# A minibinder at the tryptophan loop of a bacterial cupin

A tryptophan, set in a loop just beyond a run of acidic residues, is the most distinctive feature of the site studied here. It belongs to the target, a Cupin 2 conserved barrel domain-containing protein from Pseudomonadota. All structures and effects on binding described below were computed, and should be read as plausible estimates rather than measurements.

Target sequence: MSAAPGPHRFDDVRVILAPNGTATTKAITPNFYAELDGEFNNFEGHILVMAHSFSEDWGMWEMHPMGDEIVVLQEGDVDFVLWRDGAEAVLNIQEPGSYVVVPQGVWHTARPHKKTSMIFFTPGQGTRNEATPG

Starting binder sequence: RFPMSEEQVKNLIELLKKTLRKMLDEGDAKAIRKFFGGLNPTAYSILSEAGVDLKVDSKSPAELIAYGRAVLKALEEMEEEYERR

This is the structural model for those sequences.
């Protein structure tokens, strides 16, 4: 409870939401993820809120087994791609403020049409990354 | 620790190394540029914690190949640190 409420920028400060809804702001440092281990109960039930920008197709697929992810467009134009029923389900996102809910366990990737920035609300416990979905 | 388990971090490091090594063996500077421009949030975070400067837009093809080798070495060092834990 020692951190100021803001204003903050995601370039400098991320948010961790606890299972009970408590929000903790945490500065981005070279040890950011290492520090999470001691502070947040192995990230059980927690949500990491961060911004991320990219300009090329992601080289990997990602999956979050322990909750739904929300991905919100800040700027850009991107095909957000879910692996469902053995096929790619493409969701084009180009209006700022538009978002996608990625269901628990669903592999996903992103293919931008131009530099894209998004805000991710990620249930990080047990996250996996693979070259191919599944 | 990390939102991912130590084993999942090690596996992601190995996947990143394997991908980058293949591109370096082929001398494929365009693929290396796409690799750095297409990092998902988790991969970006791991490379940032390894001290890697991820701004590569201004690098020439030759600079990208040299930089890719330096990043591969940083990933190898990070993997060794996890093995010592």
């Amino acid at each position: 409870m020692s951190a100021a409420p803001g204003p903050h920028r995601f370039d400098d400060v991320r948010v961790i939401l606890a299972p009970n809804g408590t929000a903790t702001t945490k500065a981005i440092t070279p040890n950011f993820y290492a520090e999470l281990d001691g502070e947040f109960n192995n990230f059980e039930g927690h949500i990491l809120v961060m911004a991320h920008s990219f300009s090329e197709d992601w080289g990997m697929w990602e999956m979050h087994p322990m909750g739904d992810e929300i991905v919100v467009l800040q700027e850009g134009d991107v095909d957000f791609v879910l692996w469902r029923d053995g096929a790619e389900a493409v969701l084009n996102i180009q209006e700022p403020g538009s978002y996608v809910v990625v269901p628990q366990g669903v592999w996903h990737t992103a293919r931008p049409h131009k530099k894209t920035s998004m805000i991710f609300f990620t249930p990080g416990q047990g996250t996996r990354n693979e070259a191919t979905p599944g | 620790r990390f939102p991912m388990s130590e084993e999942q971090v090690k596996n992601l490091i190995e996947l990143l190394k394997k991908t980058l090594r293949k591109m370096l063996d082929e001398g494929d500077a365009k693929a290396i540029r796409k690799f750095f421009g297409g990092l998902n949030p988790t991969a970006y975070s791991i490379l940032s914690e390894a001290g890697v400067d991820l701004k590569v837009d201004s690098k020439s093809p030759a600079e990208l190949i040299a930089y890719g080798r330096a990043v591969l070495k940083a990933l190898e060092e990070m993997e060794e640190e996890y093995e010592r834990r």

The 85-residue binder met the target with its N-terminal tail, its first three helices and the loop joining helices 2 and 3. At each step, a script swapped one or two binder residues in the parent sequence, meaning the best design so far, and the variant was compared with that parent.

## The tail and the approach to helix 3

The first step combined Arg1Asn in the tail with Gly38Asp in the loop after helix 2, and was strongly disfavored by the calculation. Arg1 had hydrogen-bonded to target Asp37, and Gly38 to the backbone of target Gly59, but the variant could not be placed reliably. A new carboxylate near the target's acidic loop may have been repelled, although neither swap was tested alone.

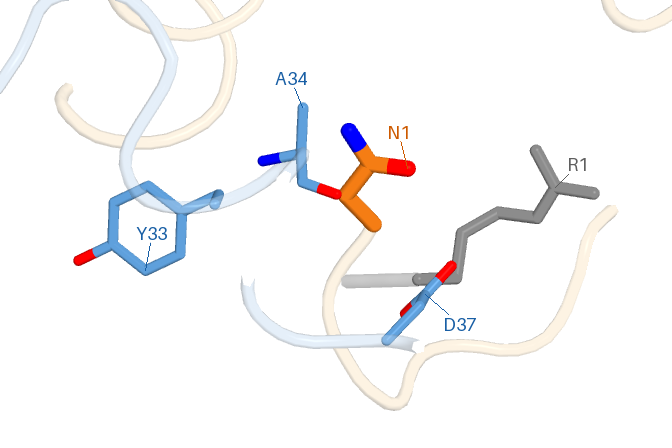
Arg1Asn near target Tyr33, Ala34 and Asp37, with the old side chain gray, the new one orange and target residues blue. Dashes in these pictures mark polar contacts in a single prediction; some don't hold up in repeat predictions, and the text doesn't count them.

Gly38Met, at the same loop position, left predicted binding essentially unchanged. Methionine kept the backbone bond to Gly59 and lay against target Trp58. Binder Leu12 and Leu16, however, lost touch with target Met60, so the gains here and elsewhere may have been offset.

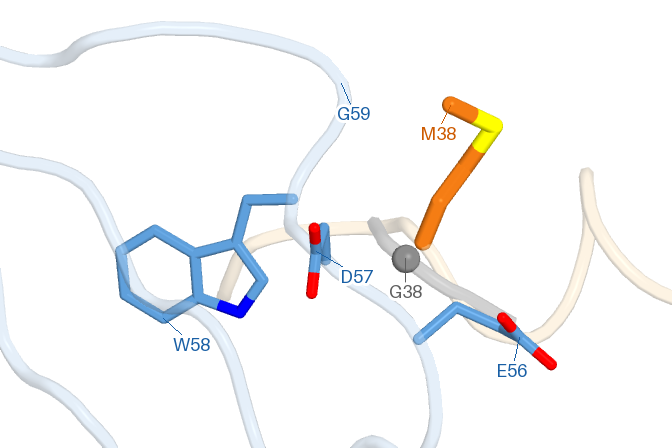
Gly38Met with target Glu56, Asp57, Trp58 and Gly59.

Gly37Ile, at the end of helix 2, ranked worse. The backbone bonds to target Ser55 and Glu56 survived, and isoleucine added contact with Glu56. A hydrophobic, β-branched side chain perhaps suited neither this helix end nor its charged neighbor.

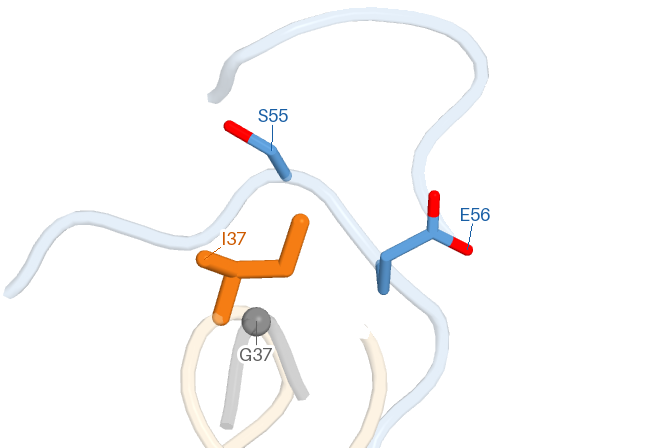
Gly37Ile beside target Ser55 and Glu56.

With Asn40Arg in the loop and Ser45Ala in helix 3, predicted binding was far weaker. Asn40 had rested on Trp58 and hydrogen-bonded to target Asn129, while Ser45 had bonded to target Tyr33. No dependable complex emerged, and the bulk of arginine could not be separated from the loss of the serine hydroxyl as a cause.

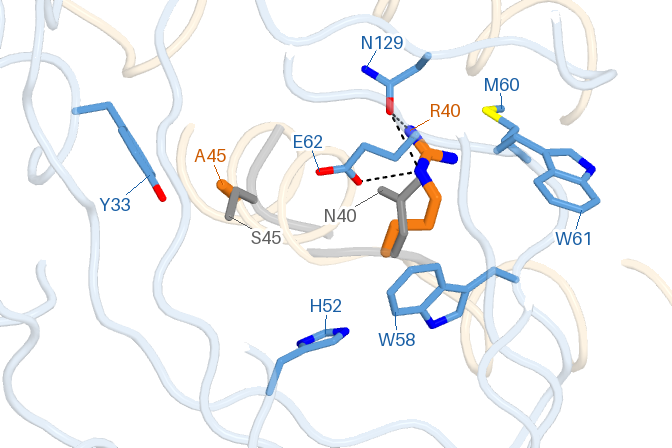
Asn40Arg and Ser45Ala with target Tyr33, Trp58, Glu62, Asn129 and neighbors.

Pairing Phe2Val in the tail with Glu49Arg in helix 3 made no appreciable difference to the ranking. Valine gave up the phenylalanine's contact with Tyr33, while arginine settled against that ring, which glutamate had only grazed. One contact may have replaced the other.

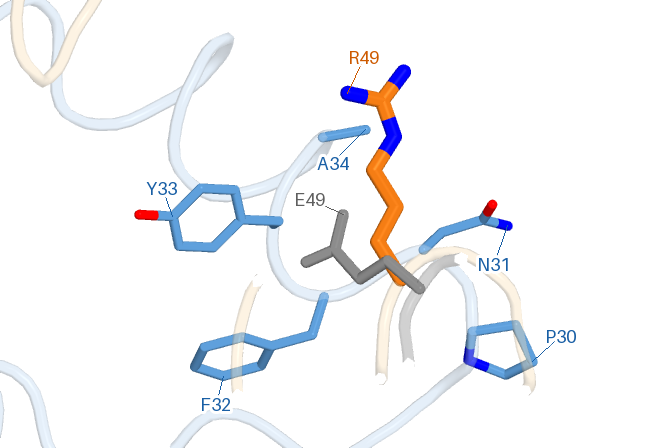
Glu49Arg beside the target segment from Pro30 to Ala34.

## Around Trp58 and Glu62, and the loop beyond helix 3

The predicted effect of Met4Leu in the tail, together with Pro41Ser at the start of helix 3, was strongly negative. Leucine met target Thr127 as methionine had. Proline had nestled among target Met50, His52, Trp58 and Phe120, whereas serine no longer reached Trp58 or Phe120. Lost aromatic packing was the likelier cause, though the swaps were not separated.

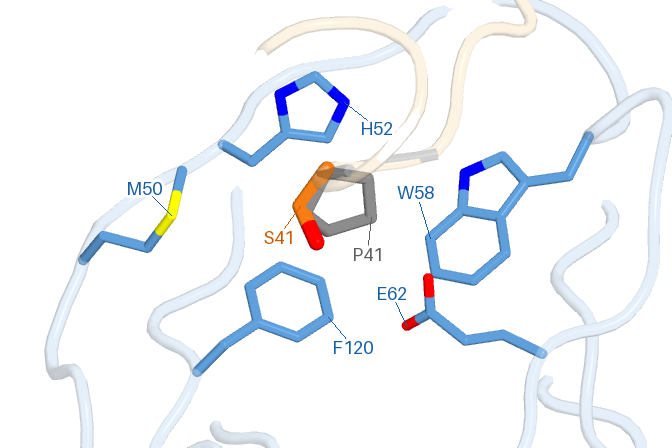
Pro41Ser among target Met50, His52, Trp58, Glu62 and Phe120.

Asn40Phe, in the loop before helix 3, weakened predicted binding. The ring touched target Trp58, Met60, Glu62 and Asn129, but could not reproduce the amide's hydrogen bond to Asn129. The backbone bond between binder Gly38 and target Gly59 also disappeared, suggesting that the larger side chain disturbed the loop.

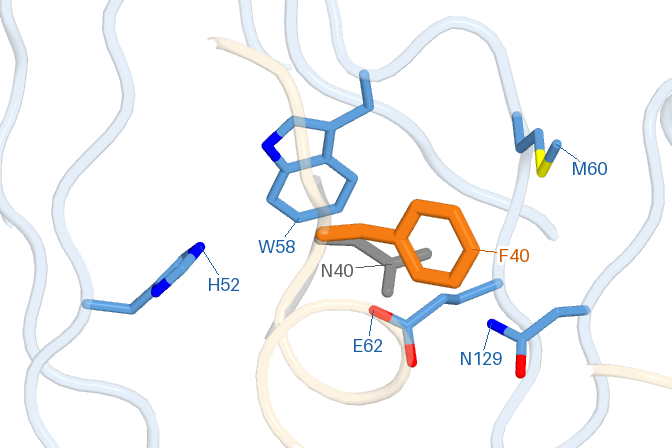
Asn40Phe with target His52, Trp58, Met60, Glu62 and Asn129.

A variant carrying Leu39Tyr in the loop and Thr42His in helix 3 ranked far worse. In the parent sequence, the Leu39 backbone had bonded to His52 and Thr42 to Glu62; the variant had no trustworthy binding arrangement. Either new ring might have crowded the site.

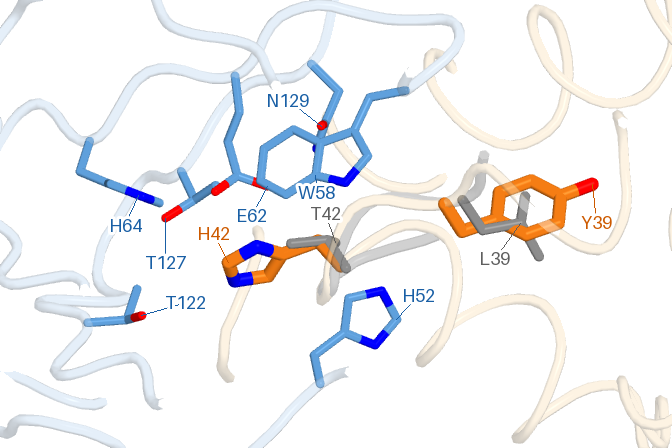
Leu39Tyr and Thr42His with target His52, Trp58, Glu62, Asn129 and neighbors.

Leu54Thr, in the loop after helix 3, was favored by the calculation and entered the parent sequence. Neither residue made lasting contact with the target, so the interface offered no explanation. An effect on the binder's own fold was possible.

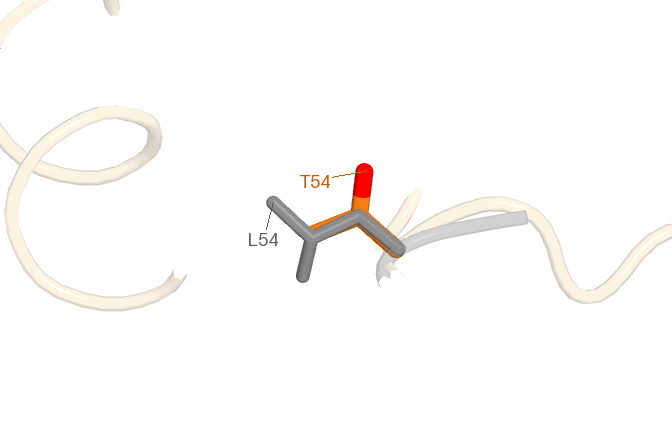
Leu54Thr, with no target residue close enough to be drawn.

Predicted binding was much weaker with Leu39Ser, back in the loop before helix 3. The backbone bond to His52 persisted, leaving the decline unexplained by contacts. Leucine may have braced the loop from within the binder, a role that a small polar residue would fill poorly.

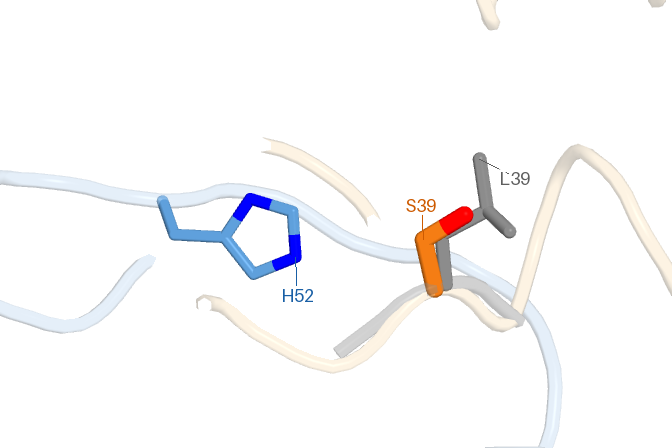
Leu39Ser beside target His52.

Next door, Asn40Leu had a large negative predicted effect. Leucine touched target Trp58, Met60, Trp61 and Glu62 but lost the hydrogen bond to Asn129, and binder Pro3 lost its backbone bond to target Gly126. As with phenylalanine, broader hydrophobic contact apparently could not replace a compact polar group.

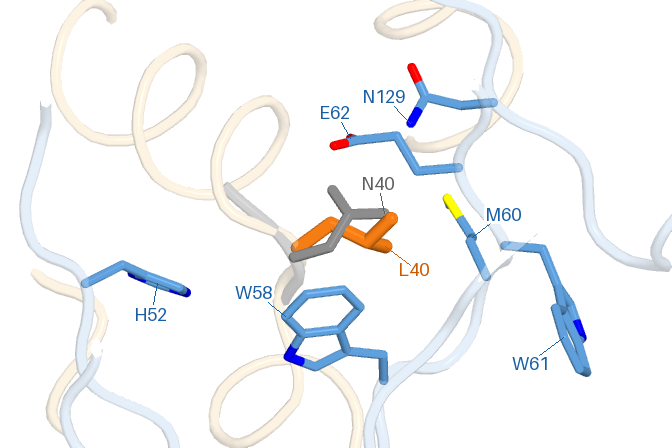
Asn40Leu with target His52, Trp58, Met60, Trp61, Glu62 and Asn129.

Gly37Asn in helix 2 and Thr42Ser in helix 3 together strengthened predicted binding, and both were carried forward. Asn37 preserved the backbone bonds to Ser55 and Glu56 and leaned on Glu56, as isoleucine had, but with a polar side chain. Where threonine had bonded to Glu62, serine engaged it through both backbone and side chain, and also bonded to Asn129. Binder Asn40 gained a bond to Glu62, and binder Asn11 to the Asn129 backbone, although Pro41 left Met50. The richer polar network plausibly explained the gain, but neither swap could be credited alone.

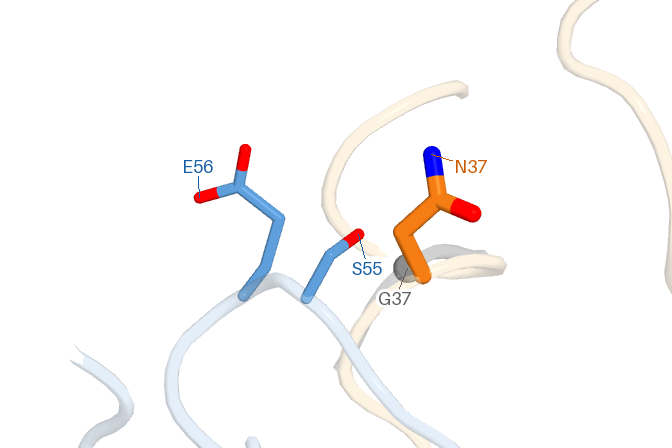
Gly37Asn beside target Ser55 and Glu56.

## Helix 3, helix 1 and the tail

Tyr44Phe, within helix 3, ranked about level with the parent sequence and was not retained. Phenylalanine still lay against His52 and also reached Met50, suggesting that the tyrosine hydroxyl contributed little.

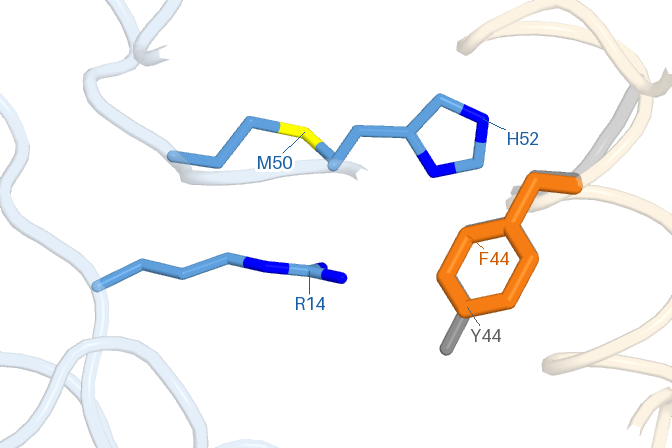
Tyr44Phe with target Arg14, Met50 and His52.

The calculation was similarly indifferent to Arg1Leu at the tip of the tail. Arginine's backbone bond and packing with Asp37 gave way to glancing contact, and binder Ser45 lost its bond to Tyr33. Binder Phe2 meanwhile reached target Leu48 and Thr127, perhaps in compensation.

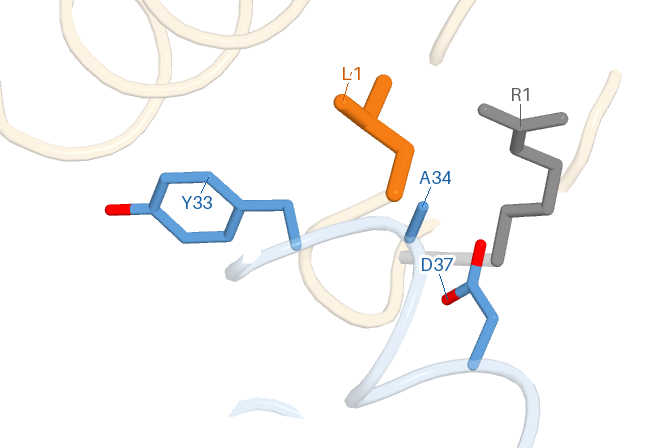
Arg1Leu near target Tyr33, Ala34 and Asp37.

For Gln8Glu, in helix 1, the predicted effect was neutral. Both side chains rested against target Arg128, and the new charge formed no salt bridge with it. One appeared instead between binder Arg1 and target Asp37, without evident benefit.

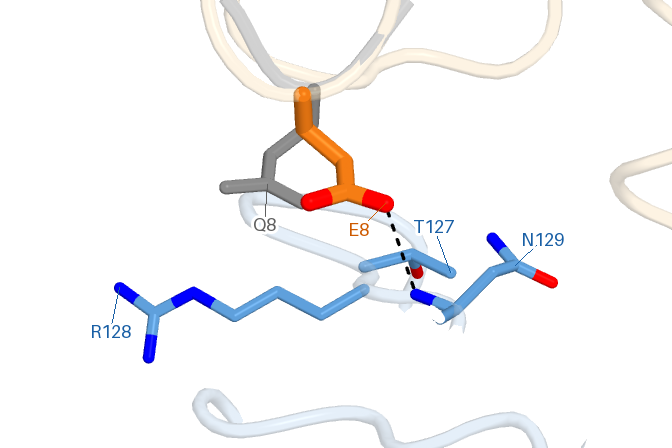
Gln8Glu beside target Thr127, Arg128 and Asn129.

Pro3Gly, in the tail, ranked better and joined the parent sequence. Proline had lain against target Tyr33, Phe43 and Gly124. Glycine surrendered that packing but kept the backbone bond to Gly126 and added one to Asp37. Binder Arg1 and Tyr44 came against Tyr33 and Phe2 against Leu48, while Ser45 lost its Tyr33 bond. Glycine's flexibility and its backbone NH, which proline lacks, may have let the tail settle more comfortably.

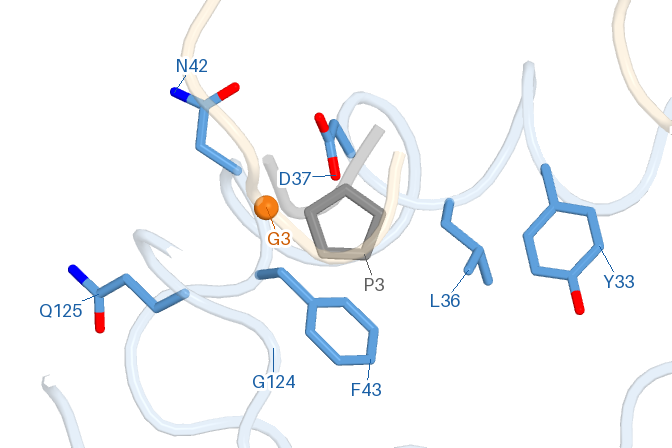
Pro3Gly with target Tyr33, Asp37, Phe43, Gly124 and neighbors.

Ser48His, late in helix 3, left the ranking much as it was and was not kept. Histidine maintained serine's contact with Tyr33, touched target Pro30 and bonded to the backbone of target Thr29, while binder Glu49 parted from target Ala34. These peripheral additions seemed to count for little.

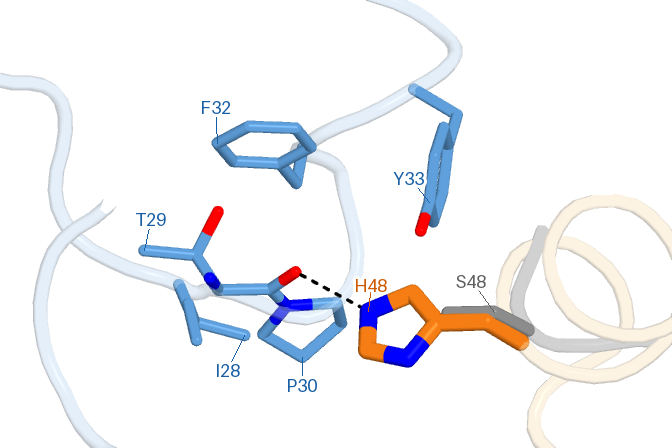
Ser48His with target Ile28, Thr29, Pro30, Phe32 and Tyr33.

## The interface as a whole

The best design carried Pro3Gly, Gly37Asn, Thr42Ser and Leu54Thr. It ranked far better than the starting design, and its interface was predicted with confidence.

Final binder sequence: RFGMSEEQVKNLIELLKKTLRKMLDEGDAKAIRKFFNGLNPSAYSILSEAGVDTKVDSKSPAELIAYGRAVLKALEEMEEEYERR

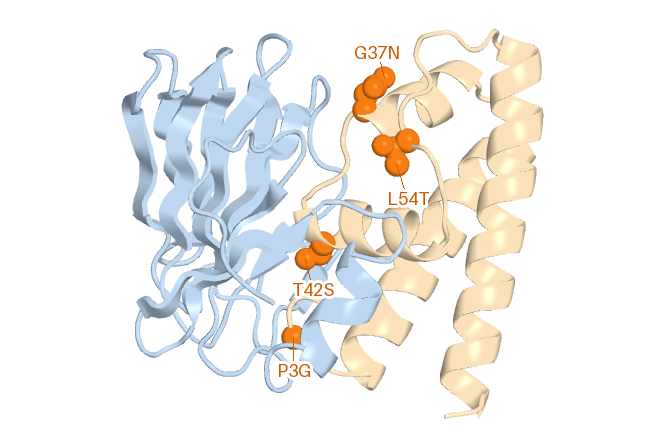
The final complex, with the target pale blue, the binder pale orange and side chains that differ from the start as orange spheres.

The predictions placed the heart of the interface at binder positions 37 to 42. They favored leucine at 39, a compact amide at 40 to bond with target Glu62 and Asn129, and proline at 41 against target His52, Trp58 and Phe120. Serine at 42 and asparagine at 37 were favored as a pair, with the backbone of 37 and 38 bonding to the target's tryptophan loop.

Around this center, the preferred model had leucines at 12, 15 and 16 covering target Met60, an aromatic ring at 44, glycine at 3 bonding to target Asp37 and Gly126, and threonine at 54, away from the interface. Positions 1, 8, 38 and 48 each tolerated a substitution without predicted gain.

The calculation disfavored hydrophobic replacements at 40, isoleucine at 37 and serine at 39. Aspartate at 38, tyrosine at 39, arginine at 40, serine at 41 and histidine at 42 were also suspect, though each appeared only alongside another swap. Overall, the predictions favored small, well-placed hydrogen-bonding groups near Glu62 and Asn129 over added hydrophobic bulk.